# An antibody Fv against a charged helix-and-loop surface

How does an antibody grip a surface where positive and negative side chains sit close together? Charged groups give up favorable contacts with water when buried, so they need well-placed partners. That is the problem posed by this site on a helix-turn-helix protein from Actinomycetes.

Target sequence: MVRLPLTPAQIEAGRRLGTHLRTARGDRDLASVAEAAGISPETLRKIETGRLPSPAFGTVVALSQALDIPLQELADTWRAASLAESA

Starting Fv: VH: EVTLKESGPALVKPTQTLTLTCTFSGFSFTAAQIRIGWIRQPPGKALEWLANISSRDKKNYNPSLKNRLTISKDTSKNQVVLTMTNMDPVDTATYYCARSIDGGLEVWGQGTMVTVSS VL: DIQMTQSPSSLSASVGDRVTITCLASEDIHALLAWYQQKPGKAPKLLIYAADELQSGVPSRFSGSGSGTDYTLTISSLQPEDFATYYCQQDLSSSLTFGGGTKVEIK

Backbone model:
Amino acid sequence: MVRLPLTPAQIEAGRRLGTHLRTARGDRDLASVAEAAGISPETLRKIETGRLPSPAFGTVVALSQALDIPLQELADTWRAASLAESA
Amino acid sequence: EVTLKESGPALVKPTQTLTLTCTFSGFSFTAAQIRIGWIRQPPGKALEWLANISSRDKKNYNPSLKNRLTISKDTSKNQVVLTMTNMDPVDTATYYCARSIDGGLEVWGQGTMVTVSS
Amino acid sequence: DIQMTQSPSSLSASVGDRVTITCLASEDIHALLAWYQQKPGKAPKLLIYAADELQSGVPSRFSGSGSGTDYTLTISSLQPEDFATYYCQQDLSSSLTFGGGTKVEIK
Repeated sequence: MVRLPLTPAQIEAGRRLGTHLRTARGDRDLASVAEAAGISPETLRKIETGRLPSPAFGTVVALSQALDIPLQELADTWRAASLAESA
Repeated sequence: EVTLKESGPALVKPTQTLTLTCTFSGFSFTAAQIRIGWIRQPPGKALEWLANISSRDKKNYNPSLKNRLTISKDTSKNQVVLTMTNMDPVDTATYYCARSIDGGLEVWGQGTMVTVSS
Repeated sequence: DIQMTQSPSSLSASVGDRVTITCLASEDIHALLAWYQQKPGKAPKLLIYAADELQSGVPSRFSGSGSGTDYTLTISSLQPEDFATYYCQQDLSSSLTFGGGTKVEIK
């Protein structure tokens, strides 16, 4: 049985989320933020680069807390709410 | 096009202080994830990382050299400056500046050869 | 400091050969490893970041793999322009460290 691939929209949402998280982490150490979020540095790098475009919700919540980003901002980024604001 | 270019003296006497300037173009040094750093390579030897600096002035130094190194930036001039005190002939090397965003050093300058001798 | 040990220090191979270079870290670096190519008289060029991510513009014959402490750069079919020295570099710690390098000579 072939597993259905992620849609183009899901892949793009993952890239937006990863970019948002990478920008928010800024110059903080990858390893330190990953530890605070309860994930490996490798997993965090994959999220940031879009290679893991749909991380578990608990991971997103933990990163929201570790990076001091309101969870709603990450949700808006995923849904492309920023595109609606520019329309 | 993103570029970096090293400048500084080609010859330094022992005990003098080396000042190297990295002049960059093609990007803004405003995003906190960008680091600009310095790497050296003695003739015929391996690469050795020296220091880096973020746009928010977060600085990291090679621990074995940190007492001799100072890194700073002047974003209005698109420059990052490395100062290394008490130069010795073993510090003879090609000095590179390089930029990192996502863990790799993706853009390098051409390097500048610094010789330390009497 | 995280020590990076490369092997071999040098090798000779023919055009078309598969070449493998190994990098060992003194502790788990969580795939936060880069590979560079350096030709004589030139600055290093990034090939691979995050252990297995190919940098834009790098030929697909280059690949990276590994996890934990053990990492590998592979050139699937060696070309004449691949004569160079290759370096690994860990990116886990704020104090970056390079391996000692591997010189690849074309027979």

All structures and outcomes here are computed predictions, untested by experiment. Numbering runs sequentially along each chain, without an antibody numbering scheme. Binder residues are marked VH or VL, and unmarked residues belong to the target. Each step makes several replacements in the running best, and they carry forward only if the variant improves on it.

## The Asp27 loop and the Arg51 edge

Following VH p.Ala32Gly, VH p.Arg35Gly and VL p.Glu53Thr, the complex is predicted to be far less stable. In the starting design, VH Ala32 rests against Gly26, both its backbone and VH Arg35 hydrogen-bond to the Asp27 backbone, and VL Glu53 forms a salt bridge with Arg51. The variant cannot be placed reliably, so its contacts are unknown. Two flexible glycines may loosen CDR-H1, while threonine cannot supply the lost charge.

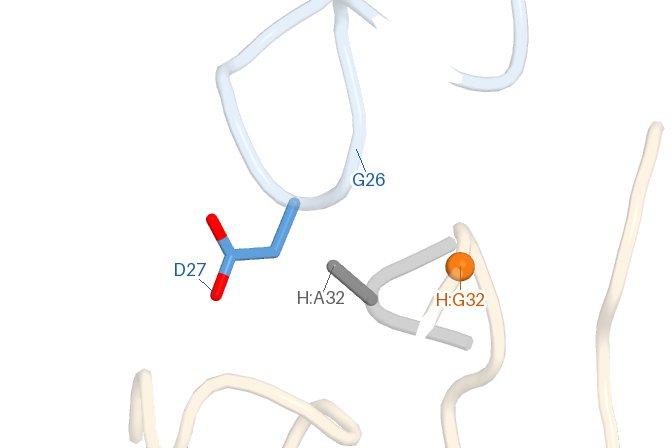
VH p.Ala32Gly is overlaid on the earlier pose, with the old side chain gray, the new orange, and target Gly26 and Asp27 blue. Throughout, dashed lines are the polar contacts of just the one model drawn; the discussion ignores those that don't recur across predictions.

The next step sets VH p.Arg35Gln, VH p.Gly103Ala and VL p.Ala50Leu against the running best: the variant is expected to bind far more weakly. VH Gly103 and VL Ala50 originally just graze Arg45, and no dependable pose emerges with the larger residues. They may crowd that arginine, or glutamine may fall short of the Asp27 backbone.

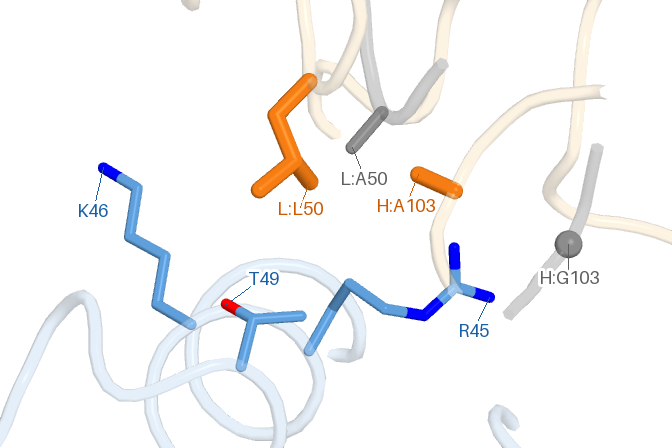
VL p.Ala50Leu and VH p.Gly103Ala appear with target Arg45, Lys46 and Thr49.

Where VL p.Glu53Arg and VL p.Leu92Arg are made, predicted affinity drops steeply. The first puts a positive charge where glutamate paired with Arg51, and the second puts one where leucine lay against nonpolar Pro41. The new arrangement is uncertain, but repulsion and poorer hydrophobic packing are both plausible costs.

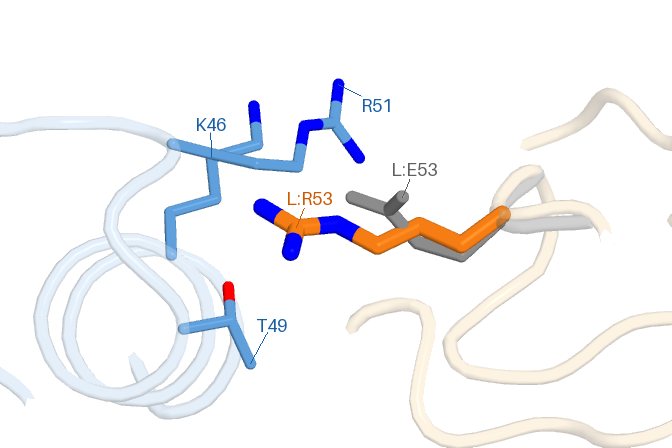
VL p.Glu53Arg is overlaid on the earlier pose beside target Lys46, Thr49 and Arg51.

Following VH p.Ser54Asp and VL p.Leu32Val, the modelled complex is much less stable. VH Ser54 normally hydrogen-bonds to Asp27, and VL Leu32 touches both Leu30 and Arg45. Without a trustworthy structure, we can only infer that aspartate repels Asp27 or that valine is too short for the space.

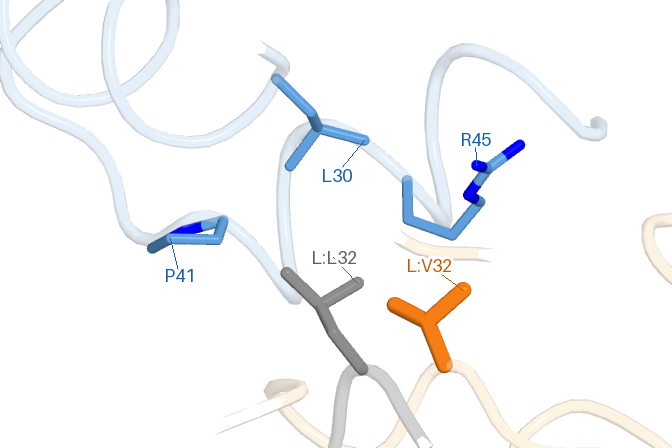
VL p.Leu32Val is shown among target Leu30, Pro41 and Arg45.

## The helices bearing Arg22 and Arg45

Compare the VL p.Ala31Lys, VL p.Gln55Glu and VL p.Asp91His variant with the running best: they are predicted to bind about the same. VL Lys31 keeps alanine's contact with Glu42 and adds a salt bridge, VL His91 gives up aspartate's bridge to Arg45, and VL position 55 has no lasting contact either way.

Elsewhere, Arg45 gains contact with VL Ala50 and a bridge to VL Glu53 but loses its backbone-mediated hydrogen bond with VH Asp102, while VL Asp52 loses its bridge to Arg51. Gains and losses may cancel, and the starting design remains the running best.

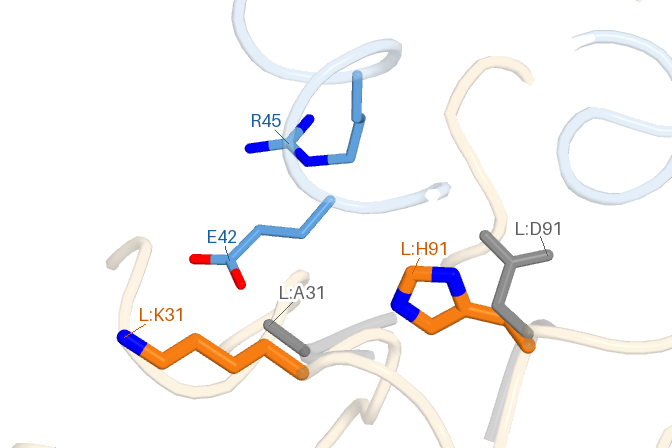
VL p.Ala31Lys and VL p.Asp91His appear with target Glu42 and Arg45.

Where VH p.Ala32Gly and VH p.Ser100Asp are made, computed affinity falls. VH Ser100 has no persistent target contact, whereas VH Ala32 lies against Gly26. Losing that methyl group may matter, but the variant's pose is uncertain, and neither step containing this glycine tests it alone.

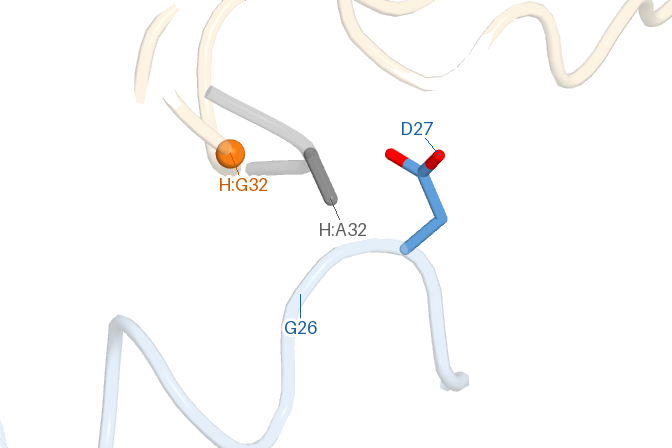
VH p.Ala32Gly is shown beside target Gly26 and Asp27.

Following VH p.Gln33Tyr and VH p.Lys58Ser, the complex is predicted to be far less stable. VH Gln33 fits against Arg22 and Gly26, with a backbone-mediated hydrogen bond to Arg22. VH Lys58 hydrogen-bonds to the Asp27 backbone and pairs with Asp29. The new contacts are unresolved, but serine lacks lysine's reach and charge, and tyrosine may be too bulky.

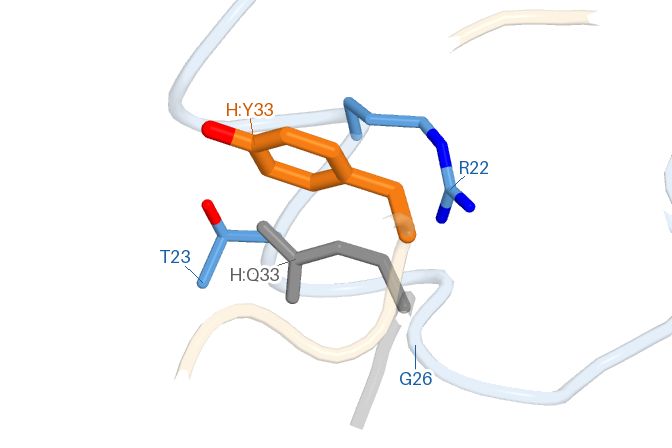
VH p.Gln33Tyr is shown with target Arg22, Thr23 and Gly26.

Now take VH p.Gln33Ile with VH p.Ile101Glu versus the running best: the variant is expected to bind much more weakly. Both original residues hold Arg22 through hydrogen bonds involving backbone, and the variant has no reliable placement. Such bonds depend on loop shape, which a branched side chain or a new charge could disturb.

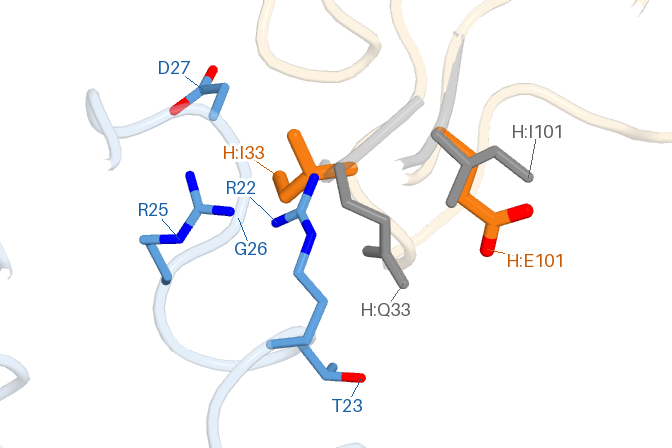
VH p.Gln33Ile and VH p.Ile101Glu are overlaid on the earlier pose near target Arg22, Thr23, Arg25, Gly26 and Asp27.

Where VH p.Ala31Asn and VL p.Asp91Ser are made, predicted affinity climbs, and both replacements carry forward. VH position 31 makes no steady target contact before or after. VL Ser91 gives up the bridge to Arg45, while VH Gln33 gains a hydrogen bond to Thr23. These contacts do not clearly explain the gain. Together with the histidine variant, however, the result suggests that VL Asp91 is dispensable, perhaps because its bridge barely repays the cost of shedding water.

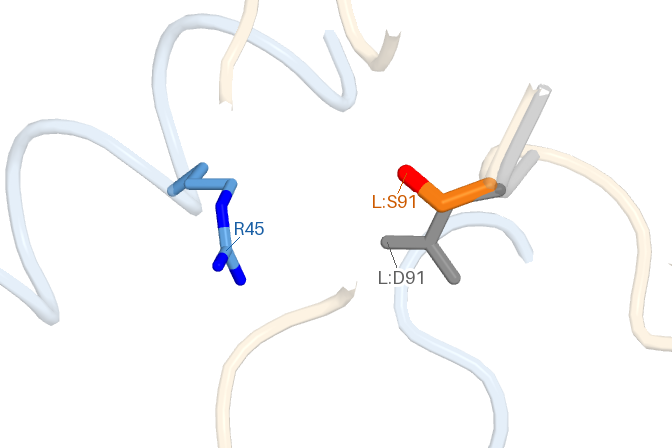
VL p.Asp91Ser is shown with target Arg45.

## CDR-H3 and the neighboring VH loops

Following VH p.Gly103Ser, VH p.Gly104Asp and VL p.Asp52Glu, the modelled complex is more stable, and this variant becomes the running best. VH Asp104 forms a salt bridge with Arg45 where glycine had no lasting contact. VH position 103 stays free of the target, and VL Glu52 loses aspartate's bridge to Arg51.

Nearby, VH Asp102 gains a bridge to Arg25 and settles against Arg22 and Arg45, although VH Ile101 loses its hydrogen bond to Arg22. A more acidic CDR-H3 plausibly suits these arginines, but no single replacement can take the credit.

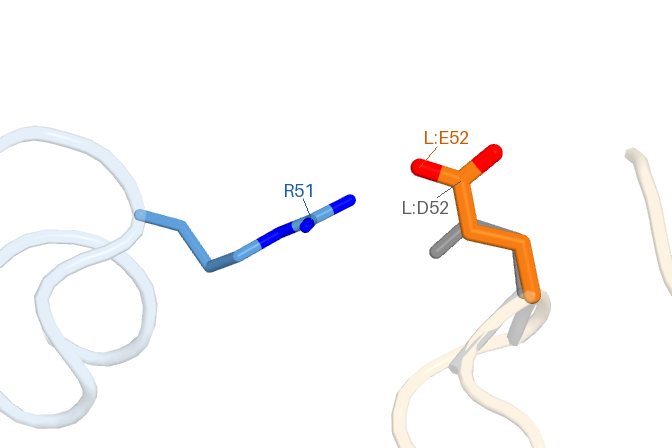
VL p.Asp52Glu is shown with target Arg51.

Set VH p.Arg35Lys with VH p.Asp102Thr against this running best: the variant is predicted to bind far more weakly. VH Asp102 pairs with Arg22 and Arg25, despite lying near the like-charged Glu48, and threonine removes its charge. Lysine stays positive but may not reproduce the hydrogen bond from VH Arg35 to the Asp27 backbone. With no credible pose, either explanation remains possible.

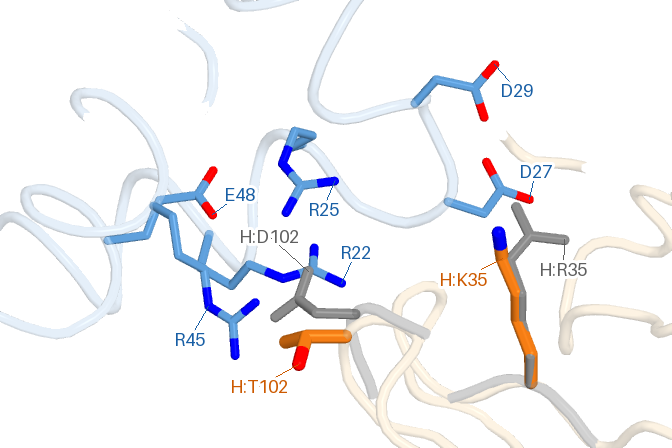
VH p.Asp102Thr and VH p.Arg35Lys are overlaid on the earlier pose with target Arg22, Arg25, Asp27, Asp29, Arg45 and Glu48.

Where VH p.Gln33His, VH p.Arg56His and VH p.Lys58Glu are made, computed affinity falls sharply. In the running best, VH Gln33 contacts Arg22 and Thr23, VH Arg56 leans on Asp27, and VH Lys58 engages Asp27 and Asp29. The variant's geometry is uncertain, but removing positive charges and adding a negative one probably sits badly with this acidic loop.

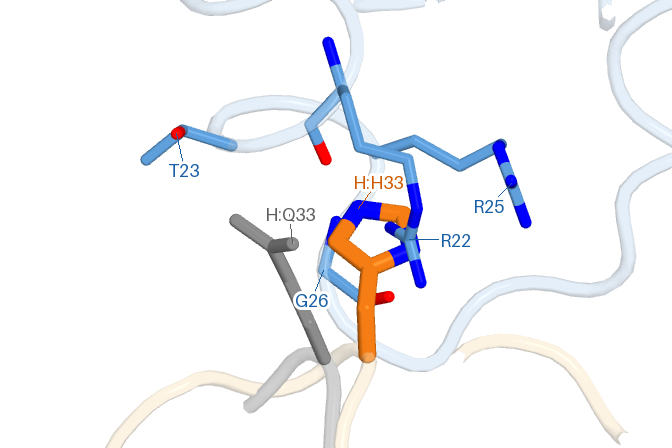
VH p.Gln33His is overlaid on the earlier pose near target Arg22, Thr23, Arg25 and Gly26.

## The Pro41 and Leu30 patch

Following VH p.Ala32Pro, VH p.Ile36Val and VL p.His30Tyr, the complex is predicted to be about equally stable, so none is kept. Proline preserves alanine's contact with Gly26, and VH position 36 remains without a steady partner on the target. Tyrosine covers Pro41 and Glu42 as histidine does, and also reaches Ser40. A wider footprint need not mean a better design.

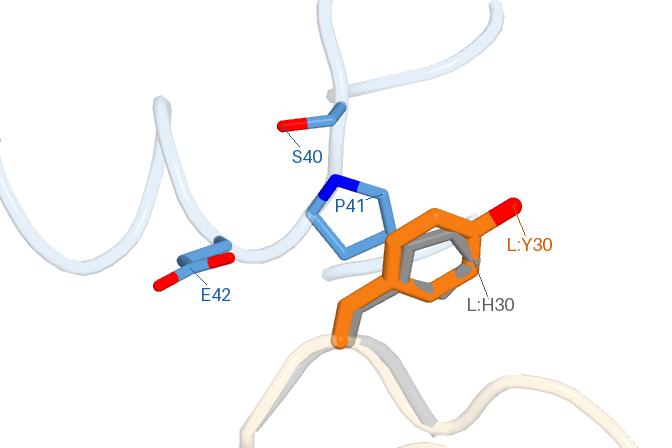
VL p.His30Tyr is shown with target Ser40, Pro41 and Glu42.

Weigh VL p.Leu32Val with VL p.Ser94Asn against the running best: the variant is expected to bind far more weakly. Valine keeps leucine's contact with Leu30 but loses Arg45. VL Asn94 hydrogen-bonds to Asp29, which serine only brushes, and VH Asp102 gains a bridge to Arg45. Both variants containing this valine fare badly, suggesting that leucine's reach matters, although neither isolates it.

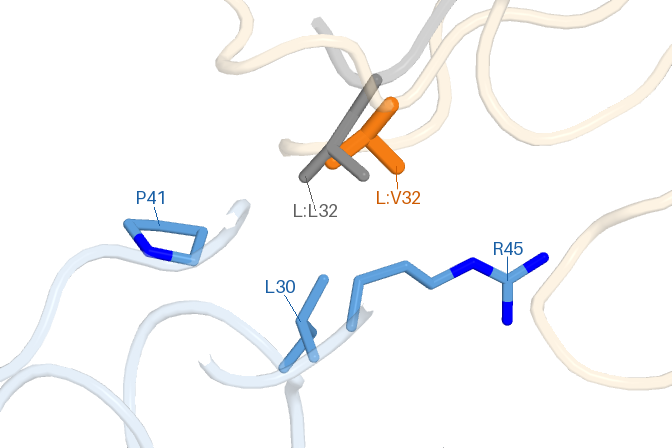
VL p.Leu32Val appears beside target Leu30, Pro41 and Arg45.

## The residues flanking VH Asp104

Where VH p.Ser103Gly and VH p.Leu105Ile are made, predicted affinity climbs, and both are kept. Neither position holds the target steadily before or after. VH Gln33 loses its hydrogen bond to Thr23, and VH Asp102 loses close packing with Arg22 and Arg45 while retaining its salt bridges. The contacts do not explain the improvement, which might arise from the loop's own conformation.

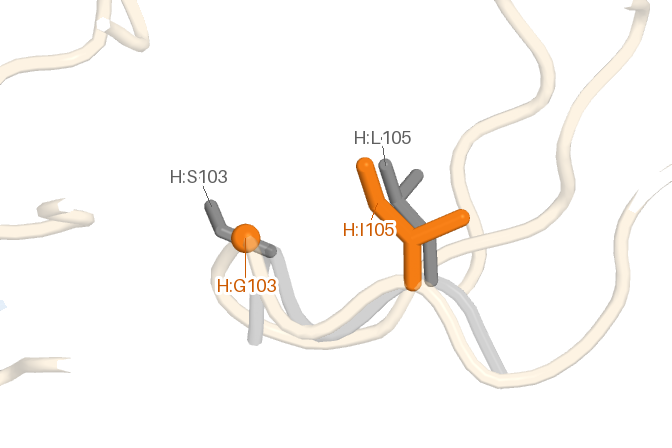
VH p.Ser103Gly and VH p.Leu105Ile are shown with no target residue near enough to draw.

## What this target wants from a binder

That variant is the overall best, predicted to bind far better than the start. It carries VH p.Ala31Asn, VH p.Gly104Asp, VH p.Leu105Ile, VL p.Asp52Glu and VL p.Asp91Ser, with VH position 103 back to glycine.

Final Fv: VH: EVTLKESGPALVKPTQTLTLTCTFSGFSFTNAQIRIGWIRQPPGKALEWLANISSRDKKNYNPSLKNRLTISKDTSKNQVVLTMTNMDPVDTATYYCARSIDGDIEVWGQGTMVTVSS VL: DIQMTQSPSSLSASVGDRVTITCLASEDIHALLAWYQQKPGKAPKLLIYAAEELQSGVPSRFSGSGSGTDYTLTISSLQPEDFATYYCQQSLSSSLTFGGGTKVEIK

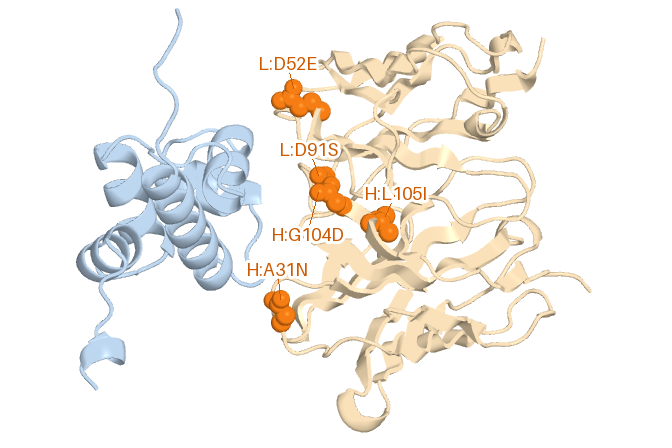
The whole final complex shows the target in pale blue, the binder in pale orange, and side chains that differ from the start as orange spheres.

The predictions favor matching charge patch by patch. Acidic side chains meet the arginines: VH Asp102 at Arg22 and Arg25, VH Asp104 at Arg45, and VL Glu53 at Arg51. Basic and hydrogen-bonding side chains, VH Arg35, VH Ser54 and VH Lys58, meet the loop bearing Asp27 and Asp29. Packing comes from VL Leu32 against Leu30 and Arg45, VL Leu92 and a ring at VL position 30 against Pro41, VH Gln33 against Arg22, and alanine or proline at VH position 32 against Gly26.

Because replacements come in groups, the warnings are inferences. The predictions argue against placing like charges opposite Asp27, Asp29 or Arg51, neutralizing VH Asp102, shortening VL Leu32, exchanging VH Gln33 or VH Arg35, and reducing CDR-H1 contact residues to glycine. They favor polar contacts that fit alongside this packing, since an extra salt bridge alone does not guarantee a better design.